# Designing a nanobody against a CheW-like domain-containing protein

The target is a CheW-like domain-containing protein from Solirubrobacterales.

Target sequence: MHDSGRPPDWLDAPAAAVLRDLQGAQPIAELAVVAYRAVDLNGLHLAIAELSEPLPPLEDDLDPETPTEYGGGNWVPRTMTGPRLLVLTADILQEDLAETDAAWAQSRPPCPWHPHPARAAVRDGEAWWVCERDDVPLYRIGRGEVPTRPGPPLSWNTPRRSRRAEKRQYGRERHR

Starting nanobody, numbered sequentially along the chain: EVQLVESGGGLVQAGGSLRLSCVASGIDISSRTMAWYRQPPGNERDWVATIAGDDTAYADSVKGRFTVSRDNAKNTLYLQMNSLEPEDTATYYCWDFWNNIWGQGTLVTVSS

Co-folded model of the target and the binder:
């Protein structure tokens, strides 16, 4: 009871927004975001759980001004804010959701062109879901812009993104 | 049915400016994710810019020179291109993410 609960206010809104994006129009059971105290860190661990009843809020005694050198794994530094907070939260929850039986082998959120999920990134000061293959910002994180269905397959007379890419396994092909 | 029609391309000298338009019909673009892509002659298509709501993102090669915007009353997406370089020569396409629909393209040629 004591070291876990619903995310506190500073993290609750980003976590809820990300979970909504990951579920899209096809919700998966009764998923919720759970926050855990990170021992000896000025931050919180996050995970997704299937819950039949809501958790009480985790009491937050973390200091938003205490510097934290590095976030890692599944935890979020208390000093994290803005678009970077959304992206980090999205990375953590997306990875955790992908390991569940309910979401196994599913692209959440979808890339409209490729059989891989979009990846979270900061672009020009905002948080976006990005096509990892083409490095293209697709839609904003947490703004209700995740499509309810994939678009139709491209069938047009103009040049399109490579047809080979639509049949390839997804991976990191661009940048970085 | 959804249609996107690009216009405003043409021949321009290096350093010049052009504004491309993409008129949408069959959808309301006011809050949708829309994008500009370009395909240089003999090359793969490249992403240029994305707009969603009031937020924008640009490819590094055009950042600071190109501006994407829209006029919701005219249901039209714009690409303002300044300080054009010969490397900007391409057919420019607008793209509707939700319906996965492309326009027919408008050719921009930047001469030295």

All structures and outcomes here come from computation, not experiment.

## CDR2 and its neighbouring loops

What would you expect if p.Ala57Phe were applied to the binder's CDR2?

Prediction: Expect weaker binding, likely. Binder Ala57 rests against target Trp128 and Pro137, whereas the phenylalanine variant cannot be placed reliably. A space that suits a methyl group may be too tight for a ring. The starting nanobody remains the parent sequence, the one on which the next design is built.

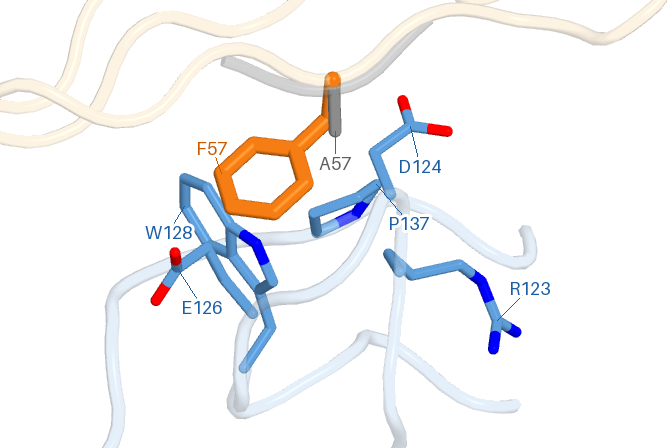
Substitution p.Ala57Phe overlaid on the parent pose near target Trp128 and Pro137, with the old side chain gray, the new one orange and target residues blue. Each close-up shows one of several predicted models, with close polar atoms joined by dashes; the text goes by what most predictions agree on, which may be fewer bonds.

How would you summarise the binding consequence of p.Ala52Asp in CDR2 with p.Asn100Asp in CDR3?

Prediction: Greatly enhanced binding. Binder Ala52 touches target Trp128 and Arg140, hydrogen-bonding to the latter through its own backbone. Asp52 keeps both neighbours, reaches target Tyr139, bonds to the Arg140 backbone and forms a salt bridge with Arg143. The binder shifts, its Asp55 stops pressing on target Glu126, and its position 100 stays peripheral.

A carboxylate beside arginines plausibly explains the gain, although neither substitution is tried alone. Both enter the parent sequence.

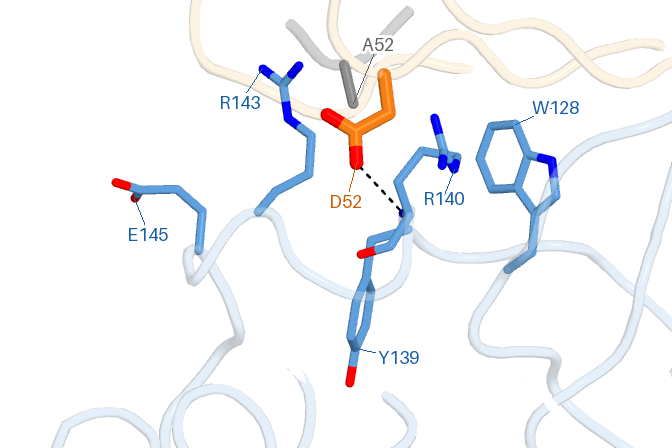
Substitution p.Ala52Asp among target Trp128, Tyr139, Arg140 and Arg143.

What happens to binding in the design carrying p.Tyr58Ile and p.Asp100Ser?

Prediction: It likely goes down sharply. In CDR2, Tyr58 hydrogen-bonds through its backbone to target Asp124, while binder Asp100 only grazes target Pro152. No dependable arrangement emerges for the variant. Isoleucine offers the same backbone groups, so these contacts do not explain the loss. Neither substitution is kept.

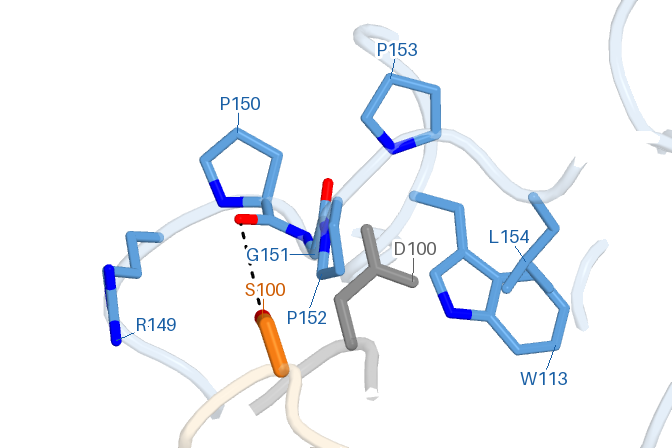
Substitution p.Asp100Ser near target Gly151, Pro152 and Pro153.

True or false: relative to the parent sequence, p.Asp52Glu with p.Ala59Gln would favor binding?

Prediction: False; the pair would strongly disfavor it. Binder Ala59, in CDR2, has no steady partner, and the variant's contacts are uncertain. Glutamate keeps the charge of Asp52 but adds a methylene, perhaps carrying the carboxylate past its place beside target Arg140 and Arg143. The parent sequence stands.

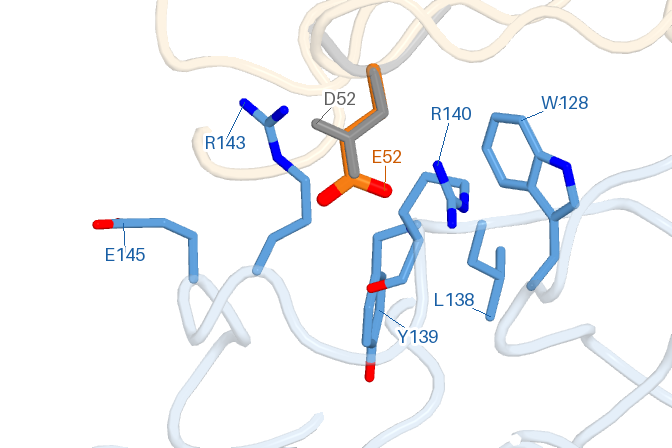
Substitution p.Asp52Glu laid onto the parent pose beside target Trp128, Arg140 and Arg143.

Is the CDR2 pair p.Gly53Phe and p.Asp55Glu affinity-enhancing, affinity-reducing or affinity-neutral?

Prediction: Strongly affinity-reducing. Binder Gly53 brushes target Arg143, and binder Asp55 forms a salt bridge with target Arg140 close to the like-charged Glu126. The variant has no trustworthy placement. Either a bulky ring or a longer acid could upset this charged corner, and both are dropped.

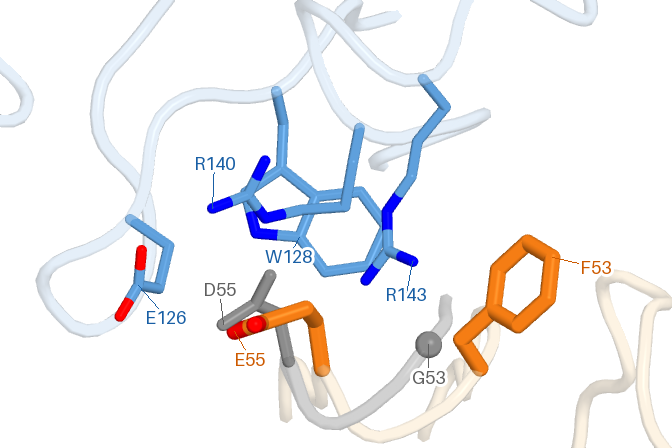
Substitutions p.Gly53Phe and p.Asp55Glu with target Glu126, Arg140 and Arg143.

What would you expect from p.Asp52Tyr alone?

Prediction: Expect much weaker binding, likely. Tyrosine removes the charge that pairs with target Arg143 and needs far more room beside Trp128 and Tyr139. Its contacts are unresolved, but this single substitution shows that binder position 52 matters in the model, probably through size, charge or both. Asp52 stays.

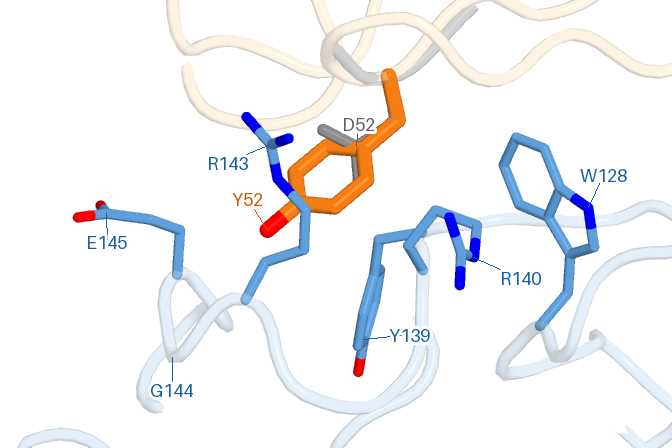
Substitution p.Asp52Tyr superimposed on the parent pose near target Trp128, Tyr139 and Arg143.

## Along the target strand and its adjoining loop

How would you summarise the effect of p.Thr33Leu in CDR1 with p.Thr50Ile in CDR2?

Prediction: Greatly reduced binding. Binder Thr33 lightly touches target Leu138 and Tyr139. Binder Thr50 leans on target Trp128 and hydrogen-bonds to the backbone of Pro137. The variant finds no convincing fit, possibly because isoleucine lacks the hydroxyl for that bond, or because the larger side chains crowd the strand. Both threonines remain.

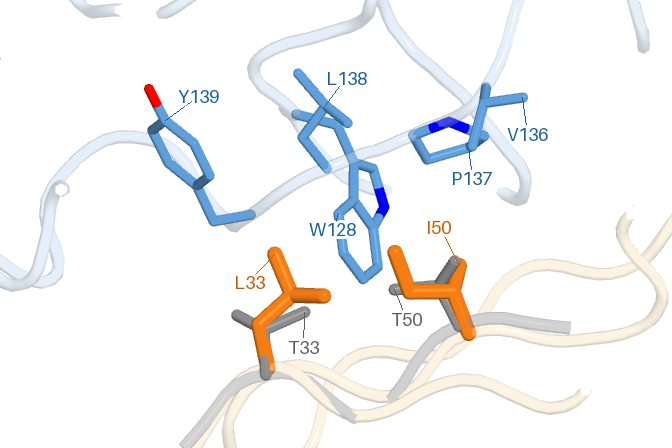
Substitutions p.Thr33Leu and p.Thr50Ile overlaid on the parent pose by target Trp128, Pro137 and Leu138.

What happens to binding when CDR3 carries p.Trp98Arg and p.Asp100Thr?

Prediction: It likely falls steeply. Binder Trp98 lies across target Glu145, Val146 and Pro147. Arg98 instead touches target Thr148 and bonds to it through its own backbone, while binder Thr100 hydrogen-bonds to target Arg149 and meets Gly151. As the binder shifts, its Asp55 gains a salt bridge with target Arg143, but its Trp95 loses target Pro112 and its Phe97 loses target Tyr139 and Pro147.

The new polar contacts apparently cannot repay the lost aromatic packing. The parent sequence is unchanged.

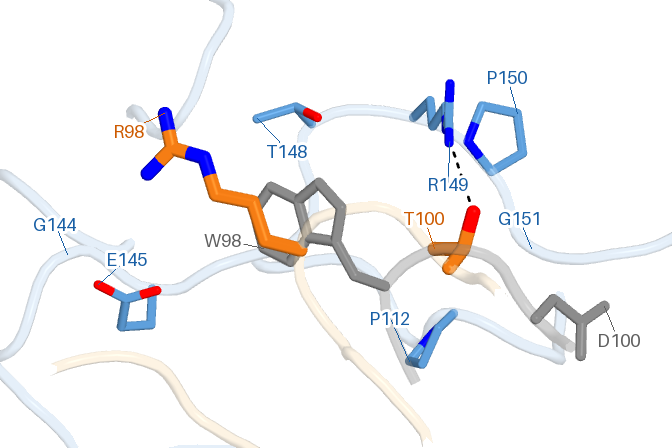
Substitutions p.Trp98Arg and p.Asp100Thr near target Glu145, Thr148, Arg149 and Gly151.

True or false: p.Gly53Ile with p.Ala57Ser would favor binding over the parent sequence?

Prediction: False; binding would suffer greatly. The variant's position on the target is unclear. Isoleucine adds branched bulk where glycine skims target Arg143, and serine brings a hydroxyl to the methyl's site against target Trp128 and Pro137. Either might spoil a close fit, and neither is retained.

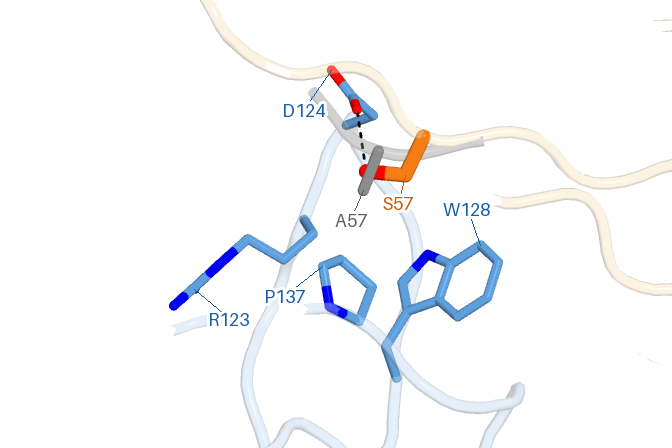
Substitution p.Ala57Ser beside target Asp124, Trp128 and Pro137.

How would you categorise p.Asp52Thr with p.Phe97Tyr: affinity-enhancing, affinity-reducing or affinity-neutral?

Prediction: Strongly affinity-reducing. Threonine cannot reproduce the salt bridge to target Arg143. In CDR3, tyrosine adds a hydroxyl to a ring nestled among target Pro112, Tyr139 and Pro147. Either change could be responsible, and there is no reliable complex to inspect. Both are discarded.

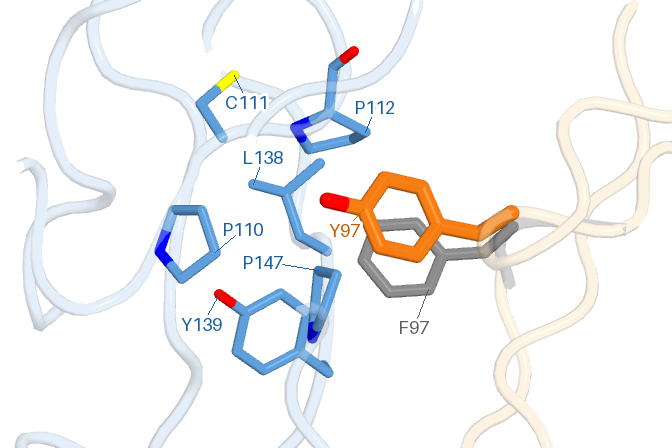
Substitution p.Phe97Tyr laid onto the parent pose among target Pro112, Tyr139 and Pro147.

What would you expect if p.Thr33Ser were applied to CDR1?

Prediction: Expect much stronger binding, probably. Where threonine only skims target Leu138 and Tyr139, serine hydrogen-bonds to the Leu138 backbone and settles against Tyr139. Removing a methyl group seems to let the hydroxyl approach the strand. The gain comes despite a shift that separates binder Trp95 from target Pro112 and binder Phe97 from target Pro147. Ser33 joins the parent sequence.

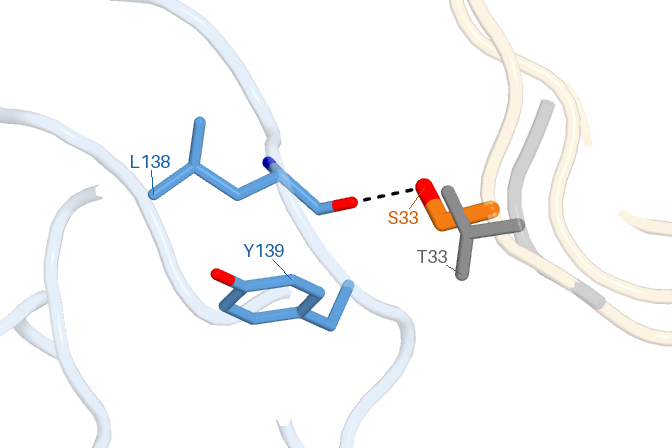
Substitution p.Thr33Ser beside target Leu138 and Tyr139.

## Around the target's arginines

How would you summarise the binding consequence of p.Asp55Tyr with p.Ala57Tyr?

Prediction: Greatly reduced binding. Binder Asp55 pairs with target Arg140, while binder Ala57 now fits against target Asp124, Trp128 and Pro137. The variant cannot be confidently positioned. Losing the salt bridge may outweigh any relief from repulsion by target Glu126, and a ring at binder position 57 may again be too large. Neither tyrosine is kept.

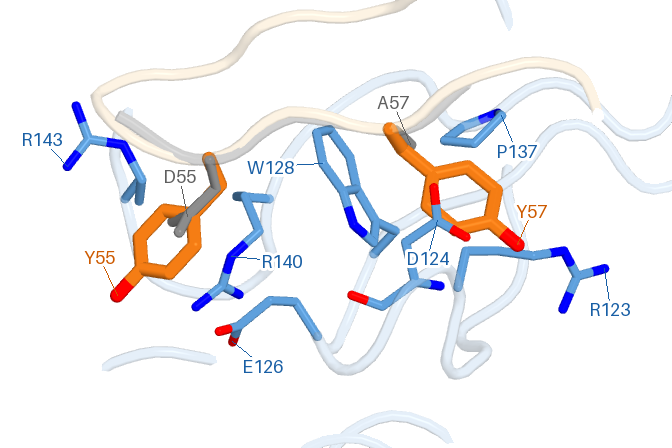
Substitutions p.Asp55Tyr and p.Ala57Tyr overlaid on the parent pose near target Glu126, Trp128 and Arg140.

What happens to binding with p.Gly53Ser and p.Asp100Ser?

Prediction: It likely stays put. Binder Ser53 turns a glancing contact with target Arg143 into a hydrogen bond, while binder Ser100 remains at the fringe, by target Gly151 and Pro152. The new bond may merely replace one to water. Tolerance of Ser100 here also casts suspicion on p.Tyr58Ile in the earlier pairing, though the backgrounds differ. The parent sequence is retained.

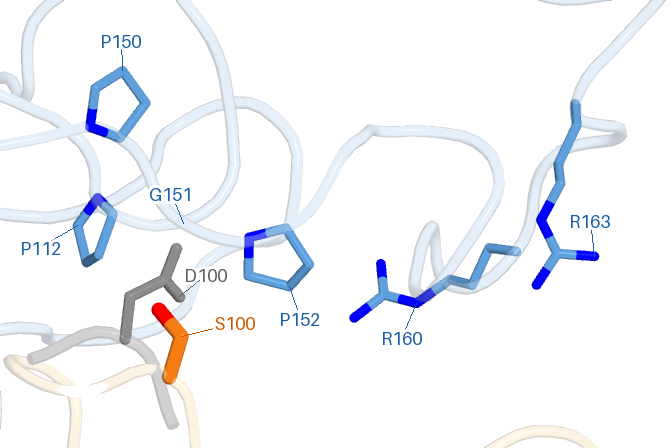
Substitution p.Asp100Ser near target Pro112, Gly151 and Pro152.

True or false: p.Ser31Gly in CDR1 with p.Asp52Leu would favor binding?

Prediction: False; they would strongly disfavor it. Binder Ser31 hardly reaches target Arg143, whereas binder Asp52 pairs with its charge and bonds to the Arg140 backbone. Leucine's side chain can do neither, making it the likelier cause, though the new geometry is uncertain and glycine could contribute. Neither is carried forward.

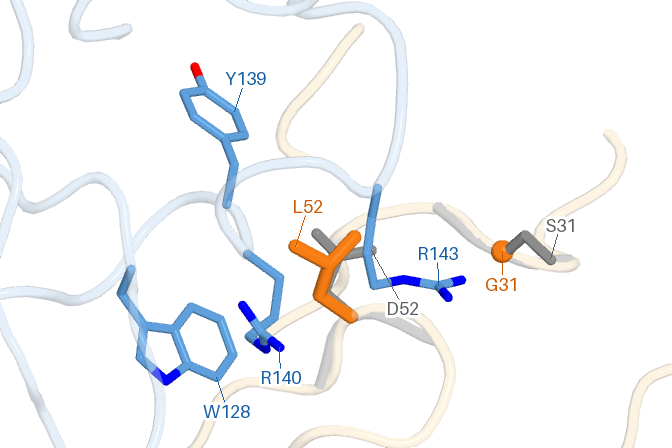
Substitutions p.Ser31Gly and p.Asp52Leu superimposed on the parent pose by target Arg140 and Arg143.

## CDR3 and target Trp113

Is p.Trp95Ile with p.Phe97Val affinity-enhancing, affinity-reducing or affinity-neutral?

Prediction: Affinity-enhancing. Binder Trp95 contacts target Trp113, but Ile95 has no stable partner. Binder Phe97 touches target Pro112 and Leu138; Val97 keeps Leu138, meets Trp113 and hydrogen-bonds to it through its own backbone. Binder Asp100 also gains contact with Trp113. Smaller side chains may let CDR3 close around that indole, though credit belongs to the pair. Both are kept.

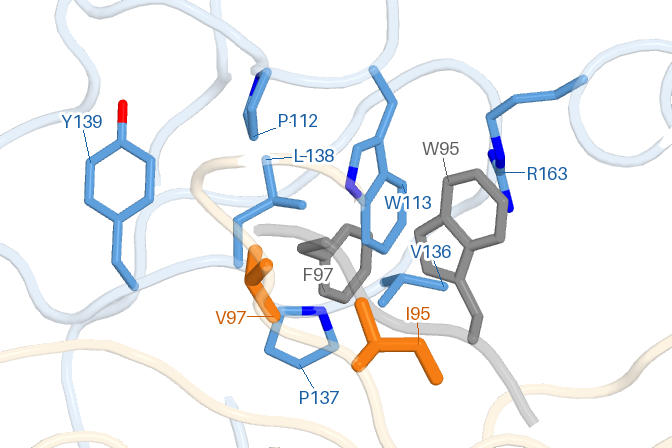
Substitutions p.Trp95Ile and p.Phe97Val near target Pro112, Trp113 and Leu138.

## The whole interface

The best design carries p.Thr33Ser, p.Ala52Asp, p.Trp95Ile, p.Phe97Val and p.Asn100Asp. It has a confidently modelled interface and is predicted to bind far better than the starting nanobody.

Its sequence: EVQLVESGGGLVQAGGSLRLSCVASGIDISSRSMAWYRQPPGNERDWVATIDGDDTAYADSVKGRFTVSRDNAKNTLYLQMNSLEPEDTATYYCIDVWNDIWGQGTLVTVSS

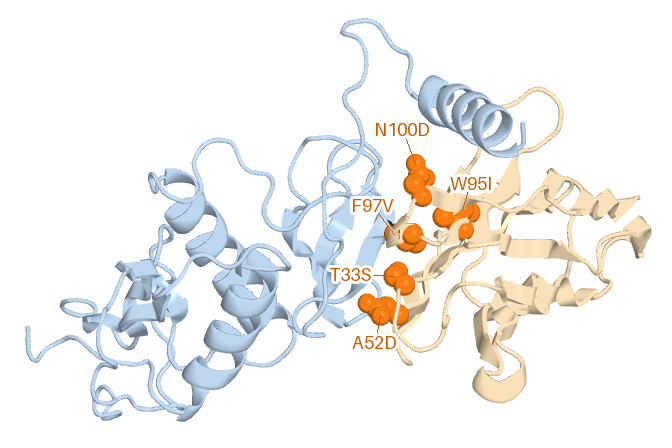
The final complex, with the target pale blue, the binder pale orange and side chains that differ from the start as orange spheres.

The predictions favor short acids at binder positions 52 and 55, facing target Arg140 and Arg143. In the final complex, Asp55 supplies the salt bridges, while Asp52 contributes packing and hydrogen bonds. They also favor small hydroxyl residues, binder Ser33 and Thr50, bonding to the target strand's backbone, and a compact Ala57 against target Trp128 and Pro137.

In CDR3, they favor a broad aromatic Trp98 on the target loop, with the smaller Ile95 and Val97 as a pair. Around these, binder Tyr37 meets target Trp113, binder Trp47 covers target Val136 and Pro137, and binder Tyr58 and Lys63 hold target Asp124.

The predictions argue against replacing binder Asp52 with tyrosine or putting a ring at position 57. With less certainty, because the substitutions come in pairs, they also discourage other replacements for Asp52, bulk at positions 33 and 53, and giving up Thr50, Asp55, Tyr58 or Trp98.